Target, the PadR N-terminal domain-containing transcription regulator of Ornatilinea apprima: MDLTNAEMALLSLLAENPLHGYQIESLIEARGMRNWAEIGFSSIYYALNKMEKSGLVESRIQPEEGRPARRVYSLTEVGWQALTSAEYQRLSQPRPYSADFSLALACLPLLPVEKQIEALSERVRSLQTQEQAIQEKWQQDQPGMPAHVNHLFAYSLAQLHAERDWAQGFLNQLQSTSAAQAEEHSQETLK

Starting antibody Fv: VH: EVQLVQSGAEVKKPGESLKISCQAFGYTNNEEKFEWIRQMPGQGLEWIGLIDLTIDLINYNENFKGQATLSADKSSSTAYLQWSSLKASDTAMYFCARAFVFLLFYLRGFYWGQGTMVTVSS VL: DVVMTQTPLSLPVTPGEPASISCTSGQSVLKFEIINYLHWYLQKPGQSPKLLIYKASYRLSGVPDRFSGSGSGTDFTLKISRVEAEDVGVYFCSQTLHEPVTFGQGTKLEIK

Binder residues carry the prefix H: (heavy chain) or L: (light chain), target residues carry none, and numbering is sequential along each chain. The site is mostly helical. CDR-H3 lays hydrophobic side chains against A9, M33, W36, V149 and F153, while CDR-H1 and CDR-H2 meet the stretch from Q23 to R31. CDR-L1 lies against A15 and W80, and CDR-L2 shares the G144–P146 loop with CDR-H3. All structures and outcomes here are model predictions, untested by experiment.

The first trial combines H:F100L and L:L60I. The phenylalanine rests against M145, P146 and V149, and the leucine against P146. The result is a predicted loss. H:L100 reaches only P146, L:I60 shifts to G144, and L:Y54 loses P146. Coverage of the loop appears thinner, though either replacement could be responsible.

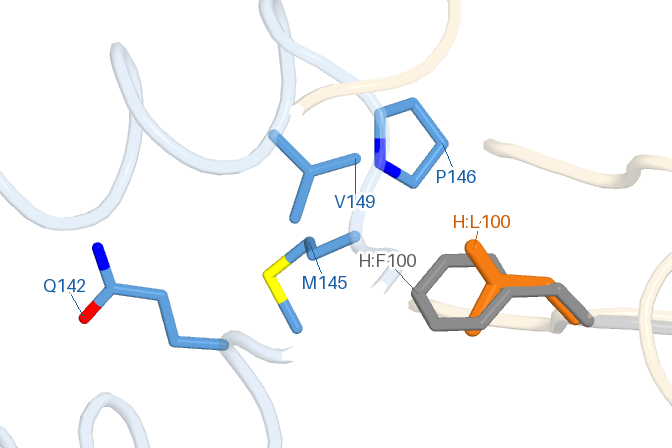
H:F100L beside M145, P146 and V149, with the old side chain gray, the new one orange and target residues blue. Dashes in these pictures mark polar contacts in a single prediction; the text counts only contacts that most of the models share.

Trial 2 pairs H:T54Y with H:Y106D. The threonine contacts S26 and L27, with a backbone hydrogen bond to S26; the tyrosine only grazes R31. Predicted binding is about the same. H:Y54 keeps the bond but not the packing, and H:D106 forms a salt bridge with R31. These effects may cancel, or both may be small. Neither replacement is kept.

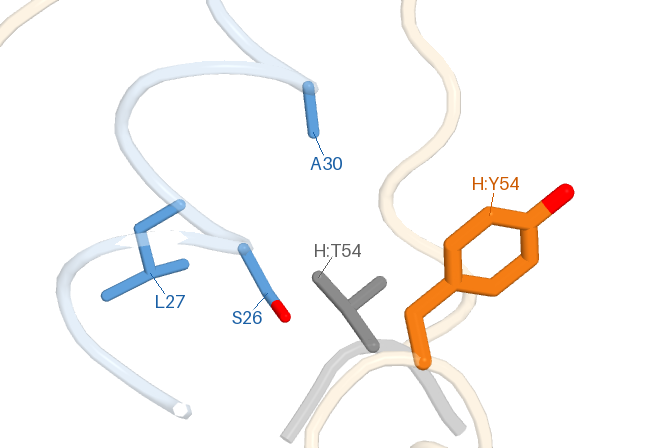
H:T54Y with S26, L27 and A30.

In trial 3, L:L60G removes the side chain that meets P146. This design is predicted to bind worse. Glycine makes no lasting target contact, L:Y54 loses P146, and hydrogen bonds to S26 and A15 disappear elsewhere. H:F110 picks up P146, but apparently cannot stand in for the leucine.

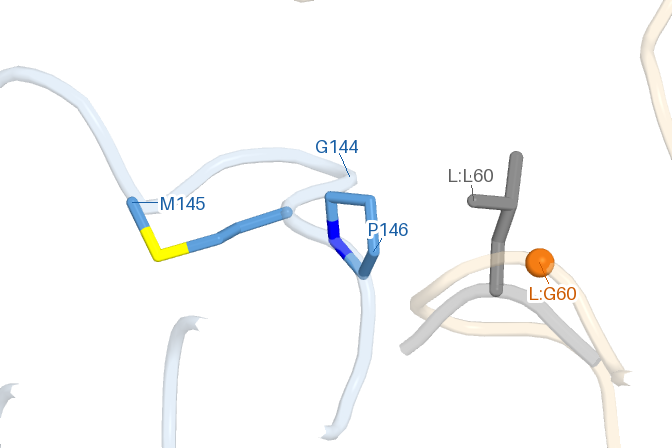
L:L60G at the loop of G144, M145 and P146.

Trial 4 makes the replacement L:F32Y, where the ring lies against A15, L75 and W80. It brings a predicted gain and becomes the running best. Tyrosine keeps those contacts and adds a hydrogen bond to the A15 backbone, while L:K31 gains one to the E16 backbone. The hydroxyl probably supplies a polar anchor at no cost in packing.

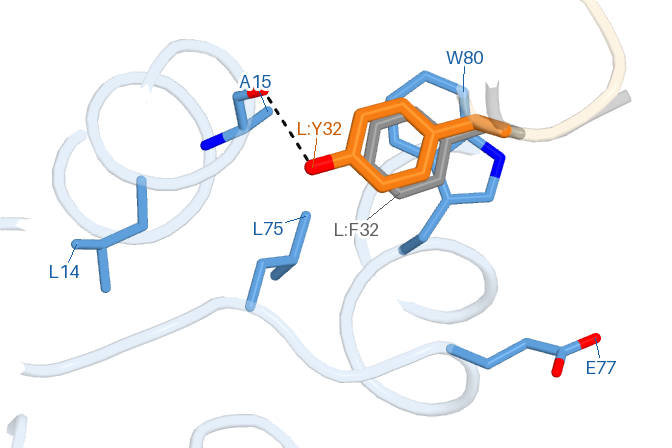
L:F32Y among A15, L75 and W80.

Trial 5 introduces L:I34G, at a residue now just brushing W80, and L:Y54I, at a framework residue touching P146. The predicted loss is large, and the model finds no reliable placement for the binder, so new contacts cannot be read. Glycine might loosen CDR-L1, or isoleucine might fit P146 poorly; the trial cannot separate these possibilities.

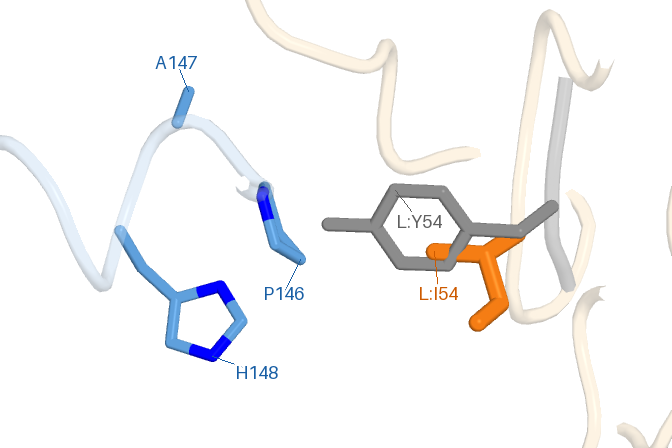
L:Y54I near P146, A147 and H148.

Trial 6 tests L:Y32H on the tyrosine that bonds to A15 and contacts A15, L75 and W80. Predicted binding holds level, and tyrosine stays. Histidine retains the hydrogen bond and the W80 contact but gives up packing with A15 and L75. A smaller polar ring therefore seems sufficient here.

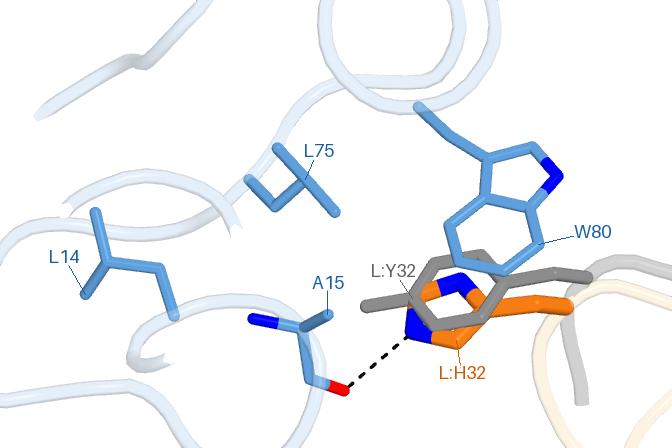
L:Y32H with A15, L75 and W80.

Trial 7 changes the same tyrosine through L:Y32R and adds L:S61R. The serine touches G144 and hydrogen-bonds to N150 and the M145 backbone. The prediction shows little change, and the running best stands. L:R32 keeps only W80. L:R61 extends to W138 while preserving the backbone pairing with M145 and the bond to N150, and L:Y54 gains contacts with A147 and H148. Gains around the loop may offset losses at A15.

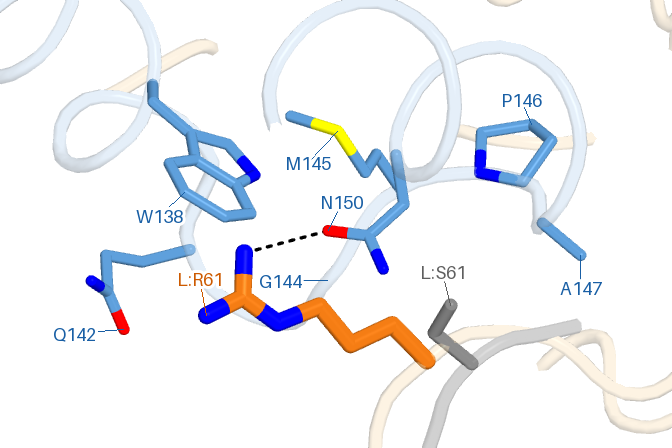
L:S61R with W138, G144, M145 and N150.

In trial 8, H:F100V alone replaces the ring spanning M145, P146 and V149. A predicted loss follows. Valine scarcely reaches M145, and L:K31 loses its bonds to A15 and E16. The short side chain probably cannot bridge the loop and the adjoining helix as phenylalanine does.

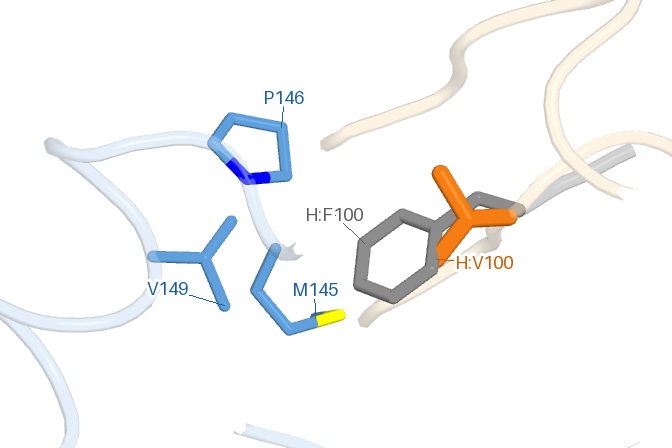
H:F100V facing M145, P146 and V149.

Trial 9 alters two partners of R31: H:E31P at a salt bridge and H:V101L at a packing contact. The pair is predicted to bind worse. Leucine still meets R31, but proline has no stable contact, and backbone hydrogen bonds from H:N30 to A30 and from H:L103 to R31 vanish. Lost charge pairing and a constrained backbone are plausible causes, although the leucine may contribute.

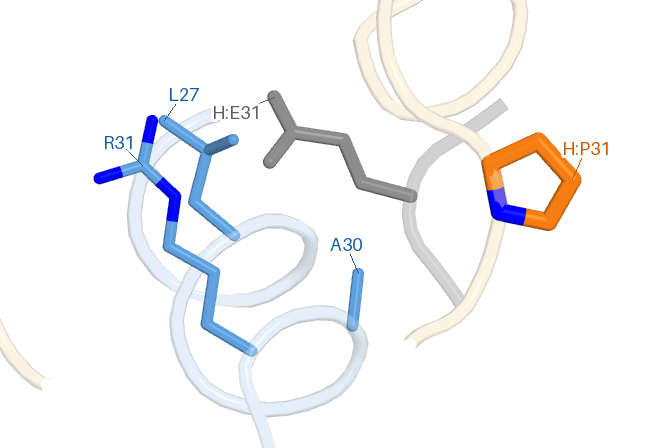
H:E31P near L27, A30 and R31.

Trial 10 makes H:Y106N, at a tyrosine only skimming E16 and R31. Predicted binding is essentially unchanged, and the replacement is not kept. Asparagine remains at the fringe of R31, suggesting that the ring contributes little.

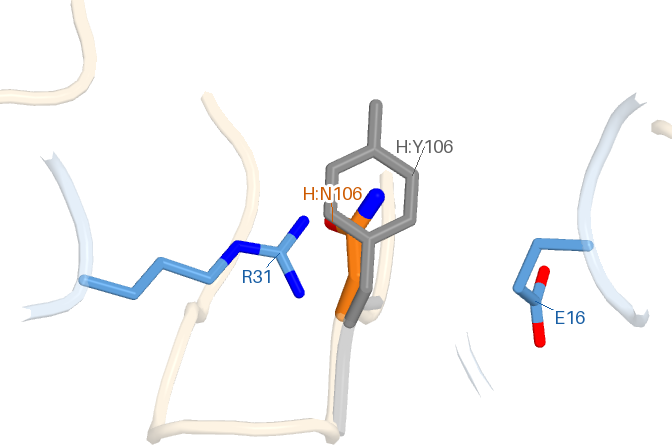
H:Y106N with E16 and R31.

Trial 11 joins H:F110L to L:Y32E. The phenylalanine covers G144 and M145, and the tyrosine engages A15, L75 and W80. Together they give a predicted loss. H:L110 makes only glancing contact with the loop, while L:E32 keeps W80 but loses L75 and the bond to A15. A carboxylate cannot donate a hydrogen bond to a backbone carbonyl, but reduced loop coverage could equally explain the result.

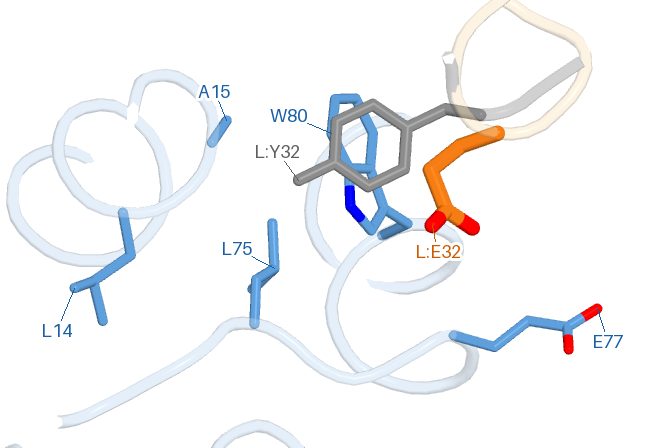
L:Y32E with A15, L75, E77 and W80.

Trial 12 combines H:E32I, at a residue with no persistent target contact, and H:Y106S, at the tyrosine bordering E16 and R31. The design is predicted to bind better, and both replacements enter the running best alongside L:F32Y. Isoleucine remains off the target and serine merely grazes R31, although H:E31 now lies more closely against that arginine. The contacts do not readily explain the gain, and neither replacement can be credited alone.

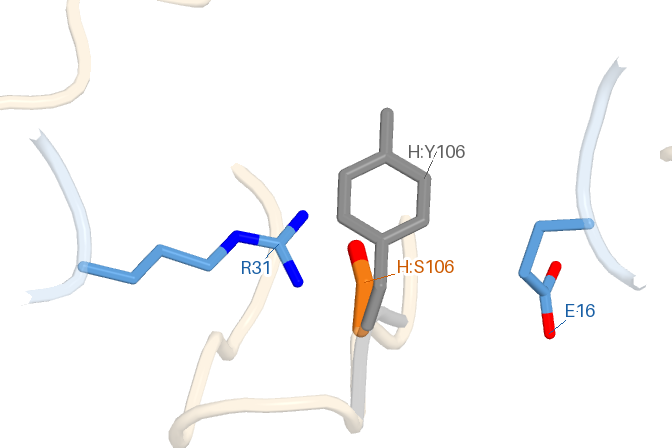
H:Y106S with E16 and R31.

Trial 13 makes H:D52N and L:E99D, both at residues without sustained target contact. Predicted binding stays much the same, and neither is carried forward. The new residues also stay clear of the target, which probably explains the indifference, despite H:E31 losing its packing with R31 and L:S61 its backbone bond to G144.

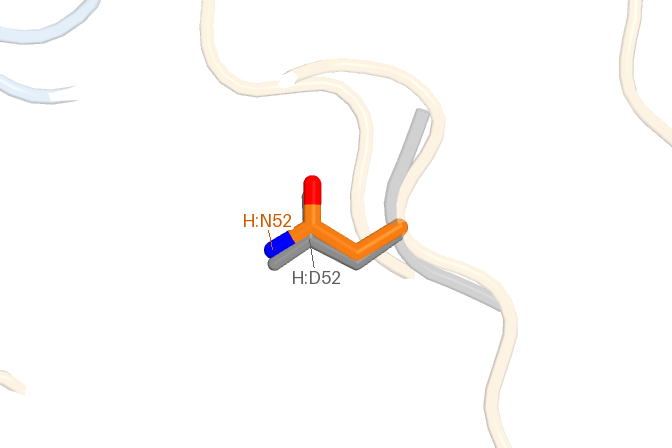
H:D52N, with no target residue close enough to be drawn.

Trial 14 couples H:T54R, at the threonine beside S26, with H:F100M, at the ring over M145, P146 and V149. This design is predicted to bind far worse. Arginine only brushes Y22 and S26, methionine retains just P146, and H:I55 loses L27. The result fits a need for the ring, but the arginine may account for part of its size.

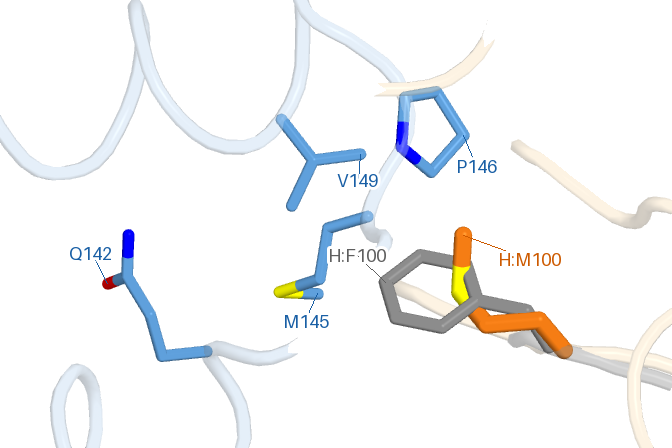
H:F100M with M145, P146 and V149.

Trial 15 tries L:L60V, where leucine now contacts both G144 and P146. The outcome is a predicted loss. Valine keeps G144 but misses P146, which H:F110 takes up instead. As with glycine and isoleucine, the replacement fails to meet the proline, suggesting that leucine's reach and shape matter.

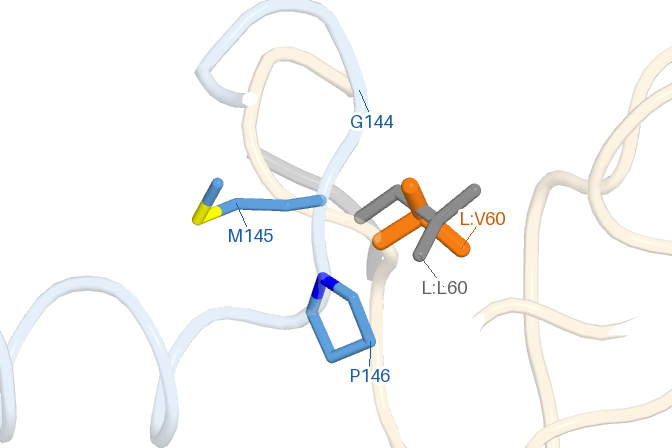
L:L60V beside G144, M145 and P146.

The overall best is the design from trial 12, carrying H:E32I, H:Y106S and L:F32Y. It is predicted to bind better than the start, with moderate confidence in the modelled interface.

Its sequence is: VH: EVQLVQSGAEVKKPGESLKISCQAFGYTNNEIKFEWIRQMPGQGLEWIGLIDLTIDLINYNENFKGQATLSADKSSSTAYLQWSSLKASDTAMYFCARAFVFLLFSLRGFYWGQGTMVTVSS VL: DVVMTQTPLSLPVTPGEPASISCTSGQSVLKYEIINYLHWYLQKPGQSPKLLIYKASYRLSGVPDRFSGSGSGTDFTLKISRVEAEDVGVYFCSQTLHEPVTFGQGTKLEIK

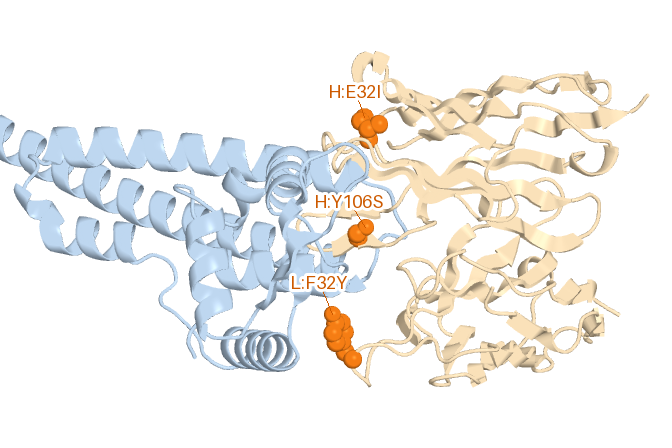
The whole final complex, with the target pale blue, the binder pale orange and side chains that differ from the start shown as orange spheres.

The predictions favor close hydrophobic coverage of G144–P146 and nearby V149, with phenylalanine at H:100 and leucine at L:60. At L:32, beside W80, they favor a ring that can hydrogen-bond to the A15 backbone, either tyrosine or histidine. They also support keeping H:E31 opposite R31 and the rings of H:F110 and L:Y54 against the loop, though these were changed only in pairs. H:F102 through H:F105 provide a hydrophobic core of contacts that no trial tests. H:106 tolerates small polar residues, and the predicted gain with serine there comes together with H:I32. The replacements to avoid are smaller or nonaromatic side chains at H:100, shorter or β-branched ones at L:60, and the combination of L:I34G with L:Y54I.